# Fitting a nanobody to a Marivivens antibiotic biosynthesis monooxygenase

The most distinctive residue at this site was a glutamate on one of the target's helices, cradled by the backbone of the nanobody's CDR2 loop. The target was an antibiotic biosynthesis monooxygenase from Marivivens, possibly just one domain of it, and the binder was a 118-residue VHH. All the structures and binding effects described here were computed, and none was measured.

Target sequence: MYKFIISIDCLPGTRGKILERAPEAQAATRAEEGCIQYDFFACTDKPDRLVFVETGVDQAAHDFHMEQQHTKDFIAYHEQFNEKLVFETINVASGE

Starting nanobody: QVQLVESGGGLVQAGGSLRLSCAASRSSIFYYEMGWYRQAPGKQRELVADIKLGGTAKYADSVKGRFTIARDNAKNTAYLQMNSLKPEDTAVYYCNADPVEINLPDLWGQGTQVTVSS

The two are predicted to dock like this:
Amino acid sequence: MYKFIISIDCLPGTRGKILERAPEAQAATRAEEGCIQYDFFACTDKPDRLVFVETGVDQAAHDFHMEQQHTKDFIAYHEQFNEKLVFETINVASGE
Amino acid sequence: QVQLVESGGGLVQAGGSLRLSCAASRSSIFYYEMGWYRQAPGKQRELVADIKLGGTAKYADSVKGRFTIARDNAKNTAYLQMNSLKPEDTAVYYCNADPVEINLPDLWGQGTQVTVSS
């Protein structure tokens, strides 16, 4: 299992442009067999900041996600509005 | 860890073209912003171009319209196409891989010499 937290500081006034496409990105990613979570969150008091959380079953699921055209298209779209992007890997222990 | 190897440098006459390649090994470049820097003798290293994960590129003013950065994630390679070369483009060109992951350092290639003669 993998979990990533991706933080984006958007160019002023552009968060809405990313969030307009978020439902499409969520639907396409959640349809992938190995997807557990793919959710976008808007920061309540920083209008140019958003976060999304990506959780999947294993590295092969993540590699598959990154190879999909919808993923490539969405990355190419939102990075036009990124002033800063930070990627955090979260180690998720398996239950016993 | 990623290892970067530049190639494609050399001697070229003014007005000519070269294509630099930066091949990555041991890891995918999907999680890296890739860039080219150059350093001429007696000068500080400067950004030439960089390219984000999805292909959005940025250029130094001195090279806009003449240079094109590209990435090919399937080949684990970044490229710098240099057209209309001028003697002032003479420098050692360095490939850079900047991980988007927090607190990880940039990775650098060894550099490739580009020399543009009059």
């Amino acid at each position: 299992m993998y979990k990533f937290i991706i933080s984006i500081d958007c160019l002023p006034g552009t968060r809405g442009k990313i969030l307009e496409r978020a439902p499409e990105a969520q639907a396409a990613t959640r349809a992938e067999e190995g997807c557990i979570q793919y959710d976008f969150f808007a920061c309540t008091d920083k209008p140019d900041r958003l976060v999304f959380v990506e959780t999947g079953v294993d590295q092969a699921a993540h590699d598959f996600h990154m190879e999909q055209q919808h993923t490539k298209d969405f990355i190419a779209y939102h990075e036009q509005f990124n002033e800063k992007l930070v990627f955090e890997t979260i180690n998720v222990a398996s239950g016993e | 860890q990623v290892q970067l190897v530049e190639s494609g440098g050399g001697l070229v006459q003014a007005g000519g073209s070269l294509r630099l390649s930066c091949a990555a090994s041991r890891s995918s470049i999907f999680y890296y912003e890739m860039g080219w820097y150059r350093q001429a003798p007696g000068k500080q290293r400067e950004l030439v171009a960089d390219i984000k994960l999805g292909g959005t590129a940025k250029y130094a003013d001195s090279v806009k319209g003449r240079f094109t950065i590209a990435r090919d994630n399937a080949k684990n390679t970044a490229y710098l196409q240099m057209n209309s070369l001028k003697p002032e483009d003479t420098a050692v060109y360095y490939c850079n891989a900047d991980p988007v992951e927090i607190n990880l350092p940039d990775l650098w290639g060894q550099g490739t010499q580009v020399t543009v003669s009059s």

Numbering runs sequentially along each chain, with no antibody scheme applied. The glutamate was target E79, hydrogen-bonded to the binder's backbone from L53 through T56. In CDR1, binder F30 and Y31 met the target's helical M66 and H62, respectively. In CDR3, binder V100, E101 and I102 ran along the target strand from V86 to T89.

A script chose the swaps, applying each to the best design so far, which I call the working design.

## L53Y

Following L53Y, the nanobody was predicted to bind less tightly. Binder L53 in CDR2 had hydrogen-bonded to target E79 through its backbone, and with tyrosine there the complex could not be modelled reliably. Tyrosine has the same backbone, so its bigger, polar-tipped ring may have been hard to accommodate. The starting sequence remained the working design.

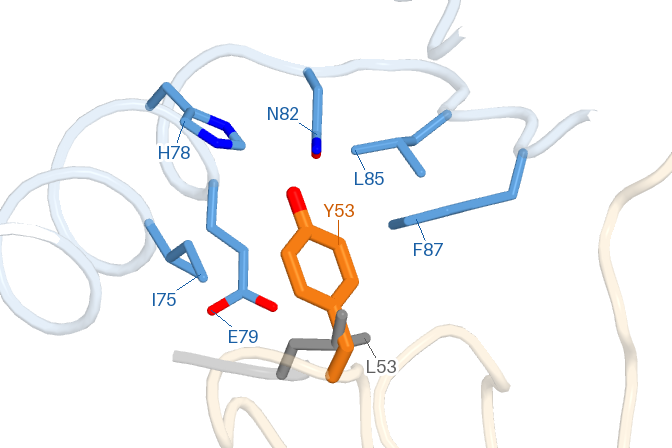
Binder L53Y near target I75, E79, L85 and F87, with the old side chain in gray, the new one in orange and target residues in blue. Dashes in these pictures mark polar contacts in a single prediction; the text counts only contacts that most of the models share.

## G54N

Against the target, G54N made for a worse binder in the prediction. Binder G54 had supplied part of the backbone cradle around target E79, and the asparagine variant found no dependable placement. Glycine allows tight turns and close approaches, either of which a side chain could have spoiled. G54 stayed.

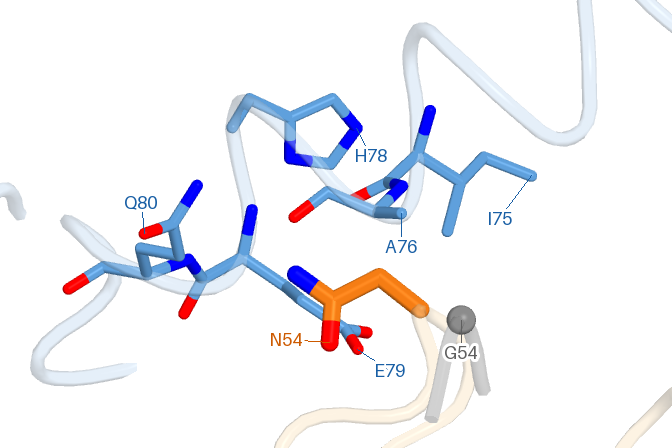
G54N laid onto the earlier design's pose, beside target I75, A76, E79 and Q80.

## I102S

With I102S present, the binder's hold was expected to loosen. Binder I102 in CDR3 had rested against target V86 and E88 while pairing backbone to backbone with F87. The serine variant gave no trustworthy complex, plausibly because such a short, polar side chain would leave that stretch of strand uncovered. The swap was dropped.

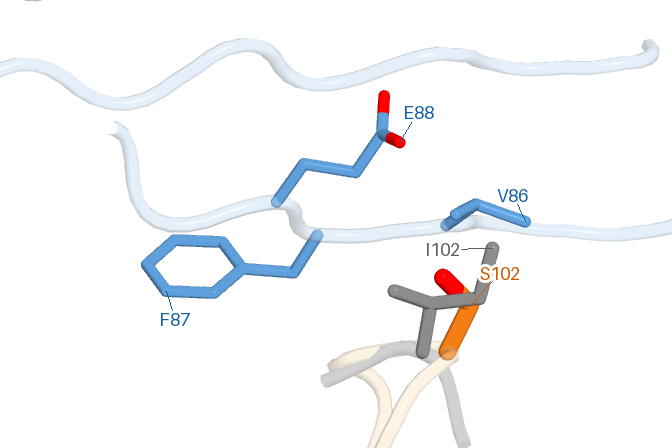
I102S beside target V86, F87 and E88.

## K52F

The K52F variant's predicted affinity decreased. Binder K52 in CDR2 had lain along target E79 and hydrogen-bonded to the backbone of N82. A phenylalanine side chain has neither the charge nor a hydrogen-bond donor, which may explain why the variant's position on the target became uncertain. Lysine was retained.

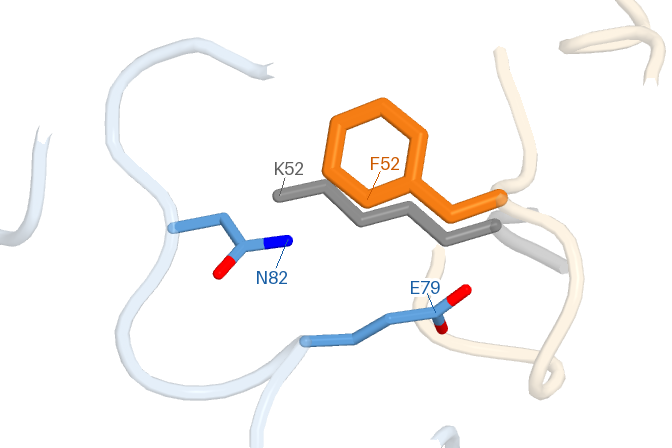
K52F with target E79 and N82.

## E33Y

The computed effect of E33Y on binding was strongly positive. Binder E33 in CDR1 had made no lasting contact, whereas tyrosine leaned against target K84 and hydrogen-bonded to the backbone of L85. Elsewhere, binder Y31 gained contact with target M66, and binder K52 added hydrogen bonds to the backbones of target E79 and E83.

Tyrosine probably suited this loop because its ring can lie against a lysine's hydrocarbon stem while its hydroxyl reaches exposed backbone. Removing a negative charge near an acidic site may also have helped. E33Y entered the working design.

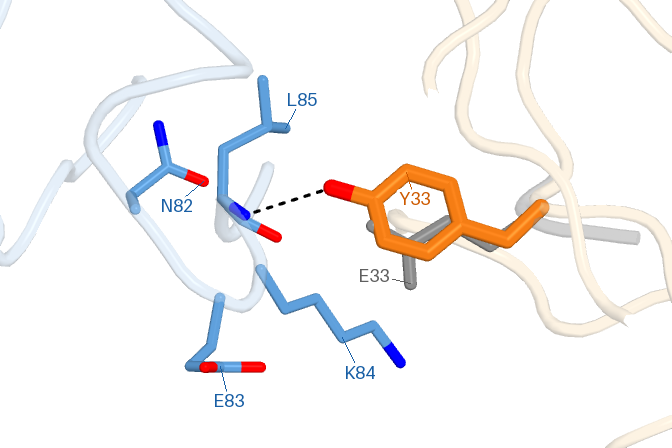
E33Y beside the target loop of N82, E83, K84 and L85.

## G54N with Y33 in place

The predicted binding verdict for G54N on this new background was much worse. Once more, a glycine whose backbone bonded to target E79 gave way to a variant that could not be placed with confidence. Y33 apparently could not compensate for disturbing the CDR2 turn, and the working design kept G54.

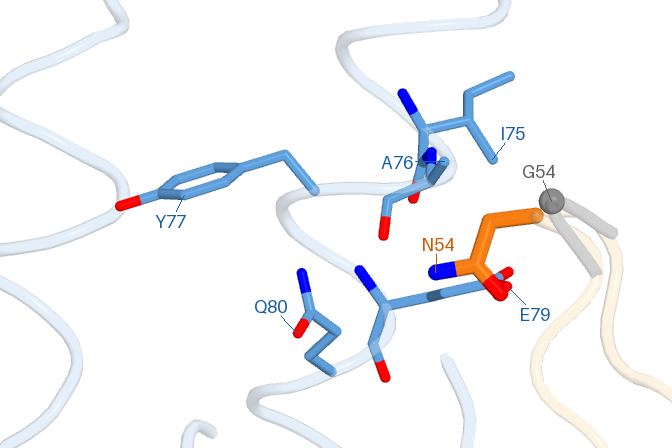
G54N overlaid on the earlier design's pose, near target I75, A76, E79 and Q80.

## L53R

Following L53R, the nanobody was predicted to bind far less tightly. An arginine near target E79 might look attractive, but binder L53 had engaged that glutamate through its backbone, and no credible complex emerged with arginine. Together with L53Y, this suggested that larger, more polar side chains fit poorly near the target's hydrophobic I75 and L85. Leucine stayed.

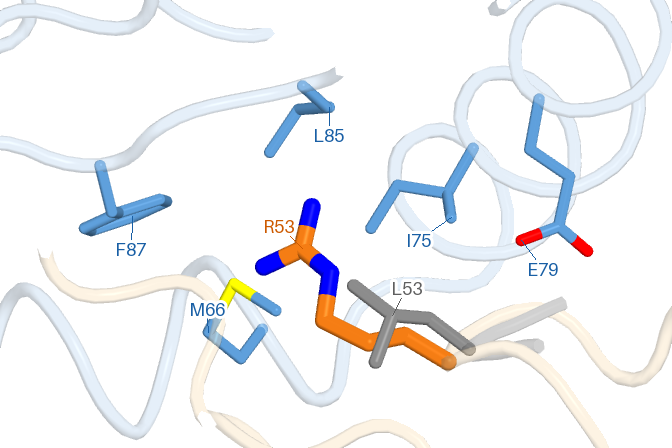
L53R among target M66, I75, E79, L85 and F87.

## V100A

Against the target, V100A made for a better binder in the model. Binder V100 in CDR3 had touched target L85 and F87 and formed a backbone hydrogen bond with F87. Alanine kept both interactions with F87 but gave up L85, which binder L53 now contacted instead. Binder K52 lost its bond to the backbone of target E83.

My reading is that the smaller side chain let the loops settle more comfortably against the target while preserving the strand pairing. V100A joined E33Y in the working design.

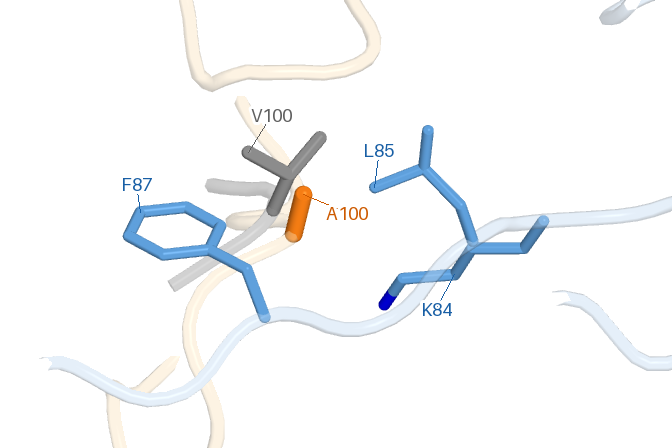
V100A next to target K84, L85 and F87.

## I102K

With I102K present, the binder's hold was expected to stay about the same. Like isoleucine, lysine lay against target V86 and E88 and kept the backbone bond to F87. It also formed a salt bridge with E88, though exposed charge pairs often add little because water competes for them. Its long hydrocarbon stem probably provided the cover that serine could not. The working design kept I102.

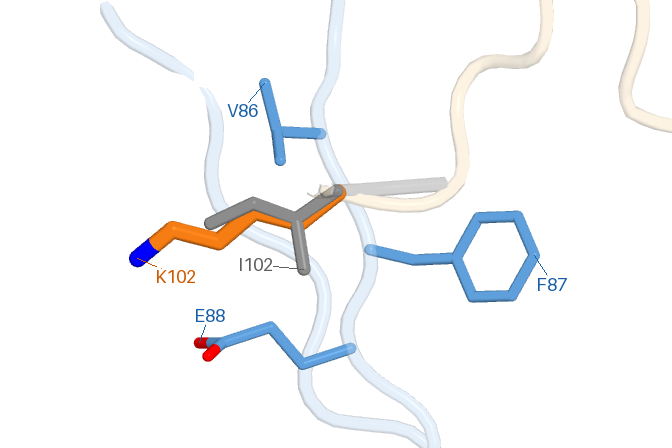
I102K along target V86, F87 and E88.

## G54D

The G54D variant's computed affinity decreased sharply. Binder G54 had been bonding to target E79 through its backbone, and the aspartate variant had no reliable bound arrangement. Charge repulsion from E79 could have contributed, but neutral asparagine had also fared badly, so the simpler inference was that this turn needed glycine's small size or flexibility. The swap was discarded.

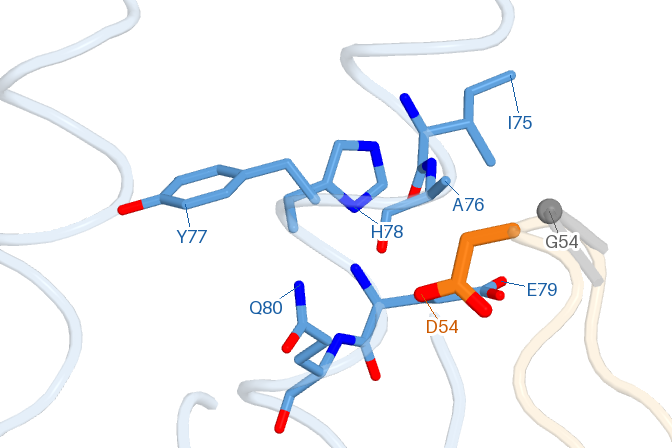
G54D superimposed on the earlier design's pose, near target I75, A76, E79 and Q80.

## A100M

The predicted effect of A100M on binding was negative. Methionine preserved alanine's backbone bond and side-chain contact with target F87. Binder K52 gained a hydrogen bond to target N82, but binder L53 lost touch with target L85.

That L53 contact had appeared with alanine and was absent with both valine and methionine, suggesting that bulk at position 100 kept CDR2 from seating fully. A100 remained.

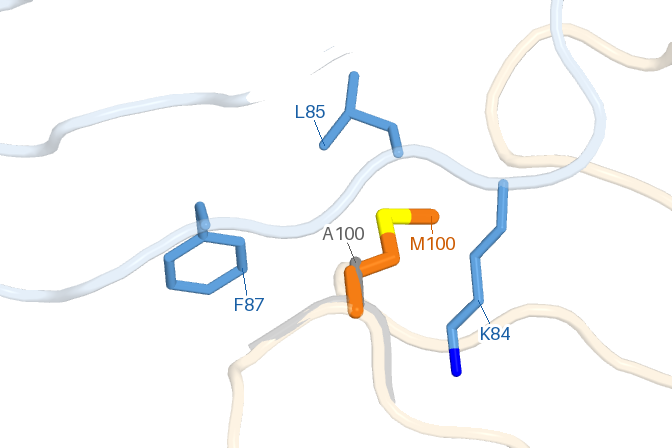
A100M next to target K84, L85 and F87.

## F30R

For F30R, the predicted binding verdict was an improvement. Binder F30 in CDR1 had simply rested on target M66. Arginine kept that contact and added a salt bridge to target D63, on the same helix. It likely suited this mixed surface because its stem could cover the methionine while its charged tip reached the acid. F30R was carried forward alongside E33Y and V100A.

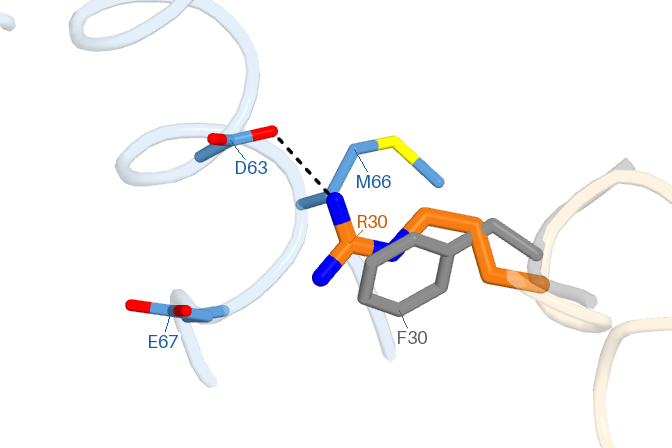
F30R facing target D63, M66 and E67.

## K52Q

Following K52Q, the nanobody was predicted to bind much less tightly. Binder K52 had lain against target E79 and hydrogen-bonded to the backbones of both E79 and N82. Glutamine kept the E79 interactions but lost N82, and neighboring binder L53 lost its backbone bond to E79. A new salt bridge from binder R30 to target E67 did not make up the difference.

With phenylalanine also unfavorable, lysine's reach and positive charge seemed important here, perhaps to engage the carbonyls at the end of the helix. K52 stayed.

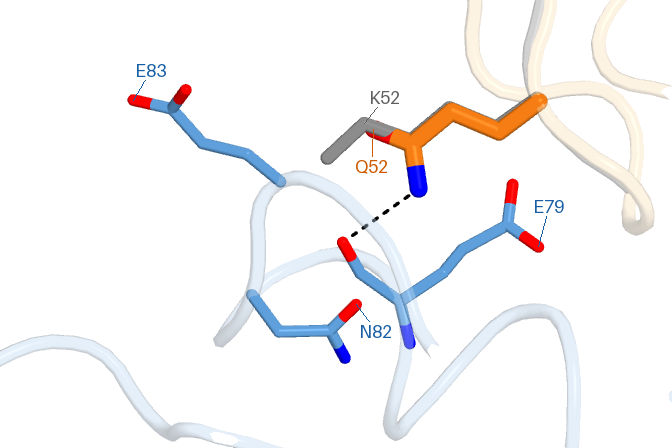
K52Q with target E79, N82 and E83.

## I102K with R30 in place

Against the target, I102K made for an essentially unchanged binder in this prediction too. Lysine reproduced isoleucine's contacts with target V86 and E88 and its backbone bond to F87, while binder K52 picked up contact with target E83. The salt bridge to E88 was absent this time, which suggested that covering the strand mattered more than charge. Isoleucine was kept.

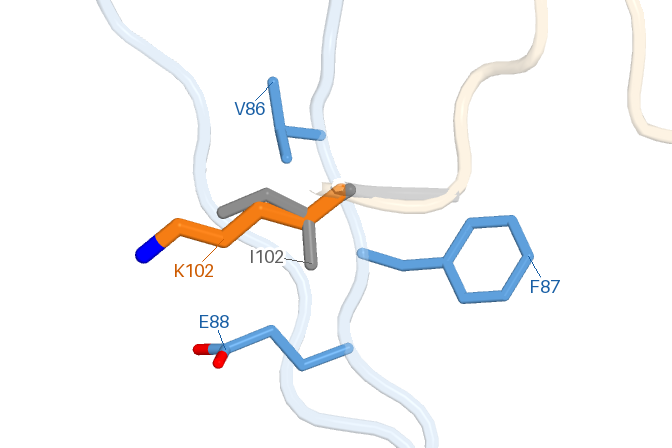
I102K against target V86, F87 and E88.

## N103D

With N103D present, the binder's hold was expected to remain about as it was. Neither asparagine nor aspartate at this CDR3 position made persistent contact with the target, so the added charge presumably sat too far away to matter. The working design kept N103.

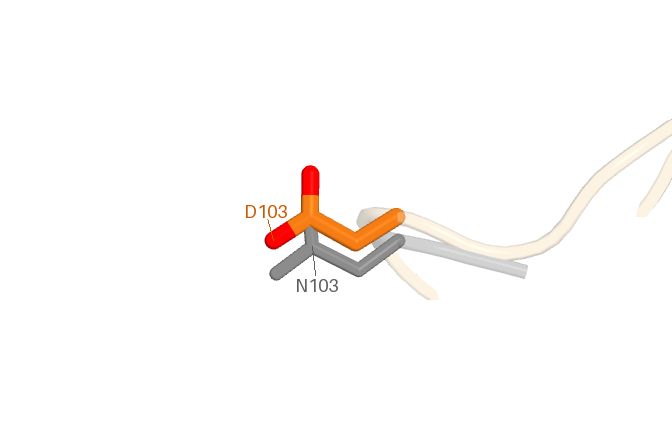
N103D, with no target residue close enough to be drawn.

## L104G

The L104G variant's predicted affinity was roughly maintained. Binder L104 had no steady contact with the target, and neither did glycine. Any extra flexibility in this part of CDR3 seemed to carry little cost, but the swap offered no clear gain and was left out.

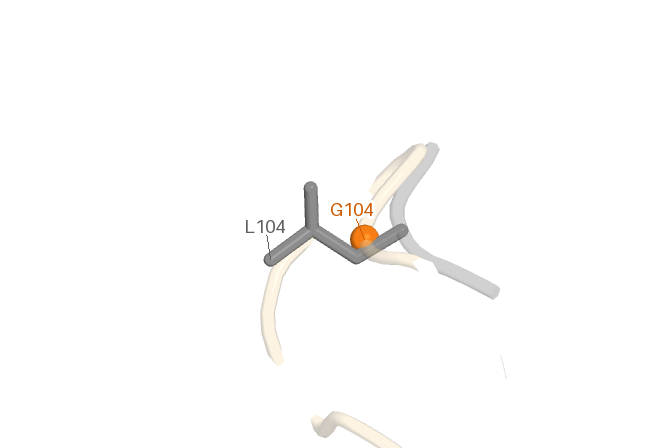
L104G, with no target residue near enough to show.

## E101R

The computed effect of E101R on binding was strongly negative. Binder E101 in CDR3 had lain against target F87 and hydrogen-bonded to T89. Arginine lost that bond and only grazed target K84, V86 and F87, while binder I102 lost contact with target E88.

Glutamate can accept a hydrogen bond from a threonine hydroxyl or a backbone amide, whereas arginine's side chain is a donor. Losing that anchor probably loosened CDR3 along the strand, and E101 was retained.

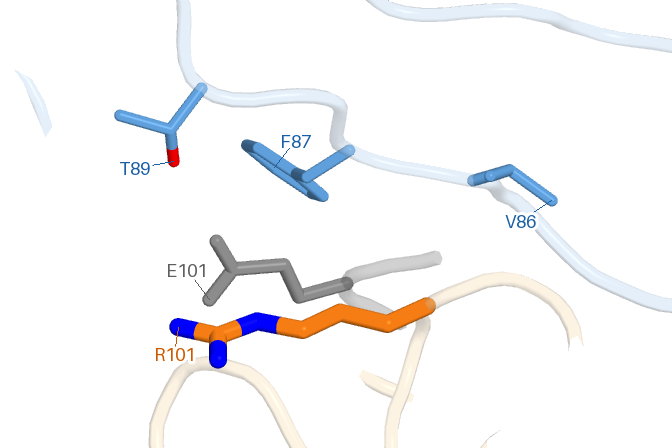
E101R beside target V86, F87 and T89.

## The final design

The best design overall carried F30R, E33Y and V100A. It was predicted to bind far better than the starting nanobody, and its interface was modelled with confidence. In that model, binder D98 also formed a salt bridge with target K84, the backbone of binder P99 hydrogen-bonded to the same lysine, and binder Y31 touched target F87 as well as H62.

Final sequence: QVQLVESGGGLVQAGGSLRLSCAASRSSIRYYYMGWYRQAPGKQRELVADIKLGGTAKYADSVKGRFTIARDNAKNTAYLQMNSLKPEDTAVYYCNADPAEINLPDLWGQGTQVTVSS

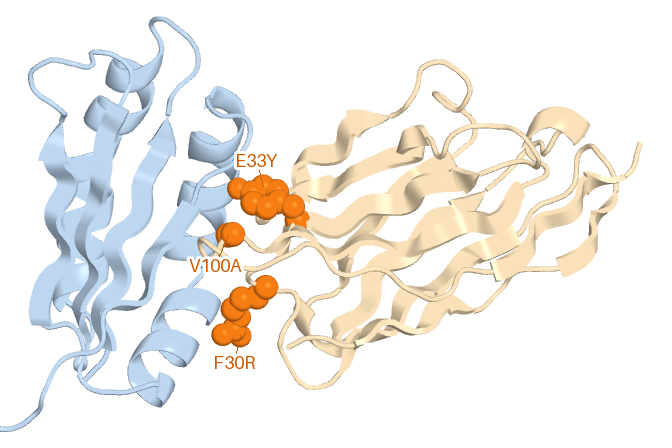
The whole final complex, with the target in pale blue, the binder in pale orange and the side chains that differ from the start as orange spheres.

## What this target wants from a binder

Around target E79, the predictions favored an intact CDR2 cradle, with lysine at binder position 52, leucine at 53 and glycine at 54. Along target V86 to T89, they favored backbone pairing with F87, supported by a small side chain at binder 100, glutamate at 101 and enough hydrocarbon at 102, from either isoleucine or lysine.

In CDR1, they favored tyrosine at 33 to engage target K84 and L85, and arginine at 30 to span target M66 and D63. Binder positions 103 and 104 were indifferent to the swaps tried.

The changes to avoid, by these predictions, were a neutral residue at binder 52, a larger and more polar one at 53, a side chain at 54, extra bulk at 100, a charge reversal at 101 and a short polar residue at 102. Although the site was acidic, added positive charge helped only at position 30, where the new side chain reached a partner and kept the contact already there.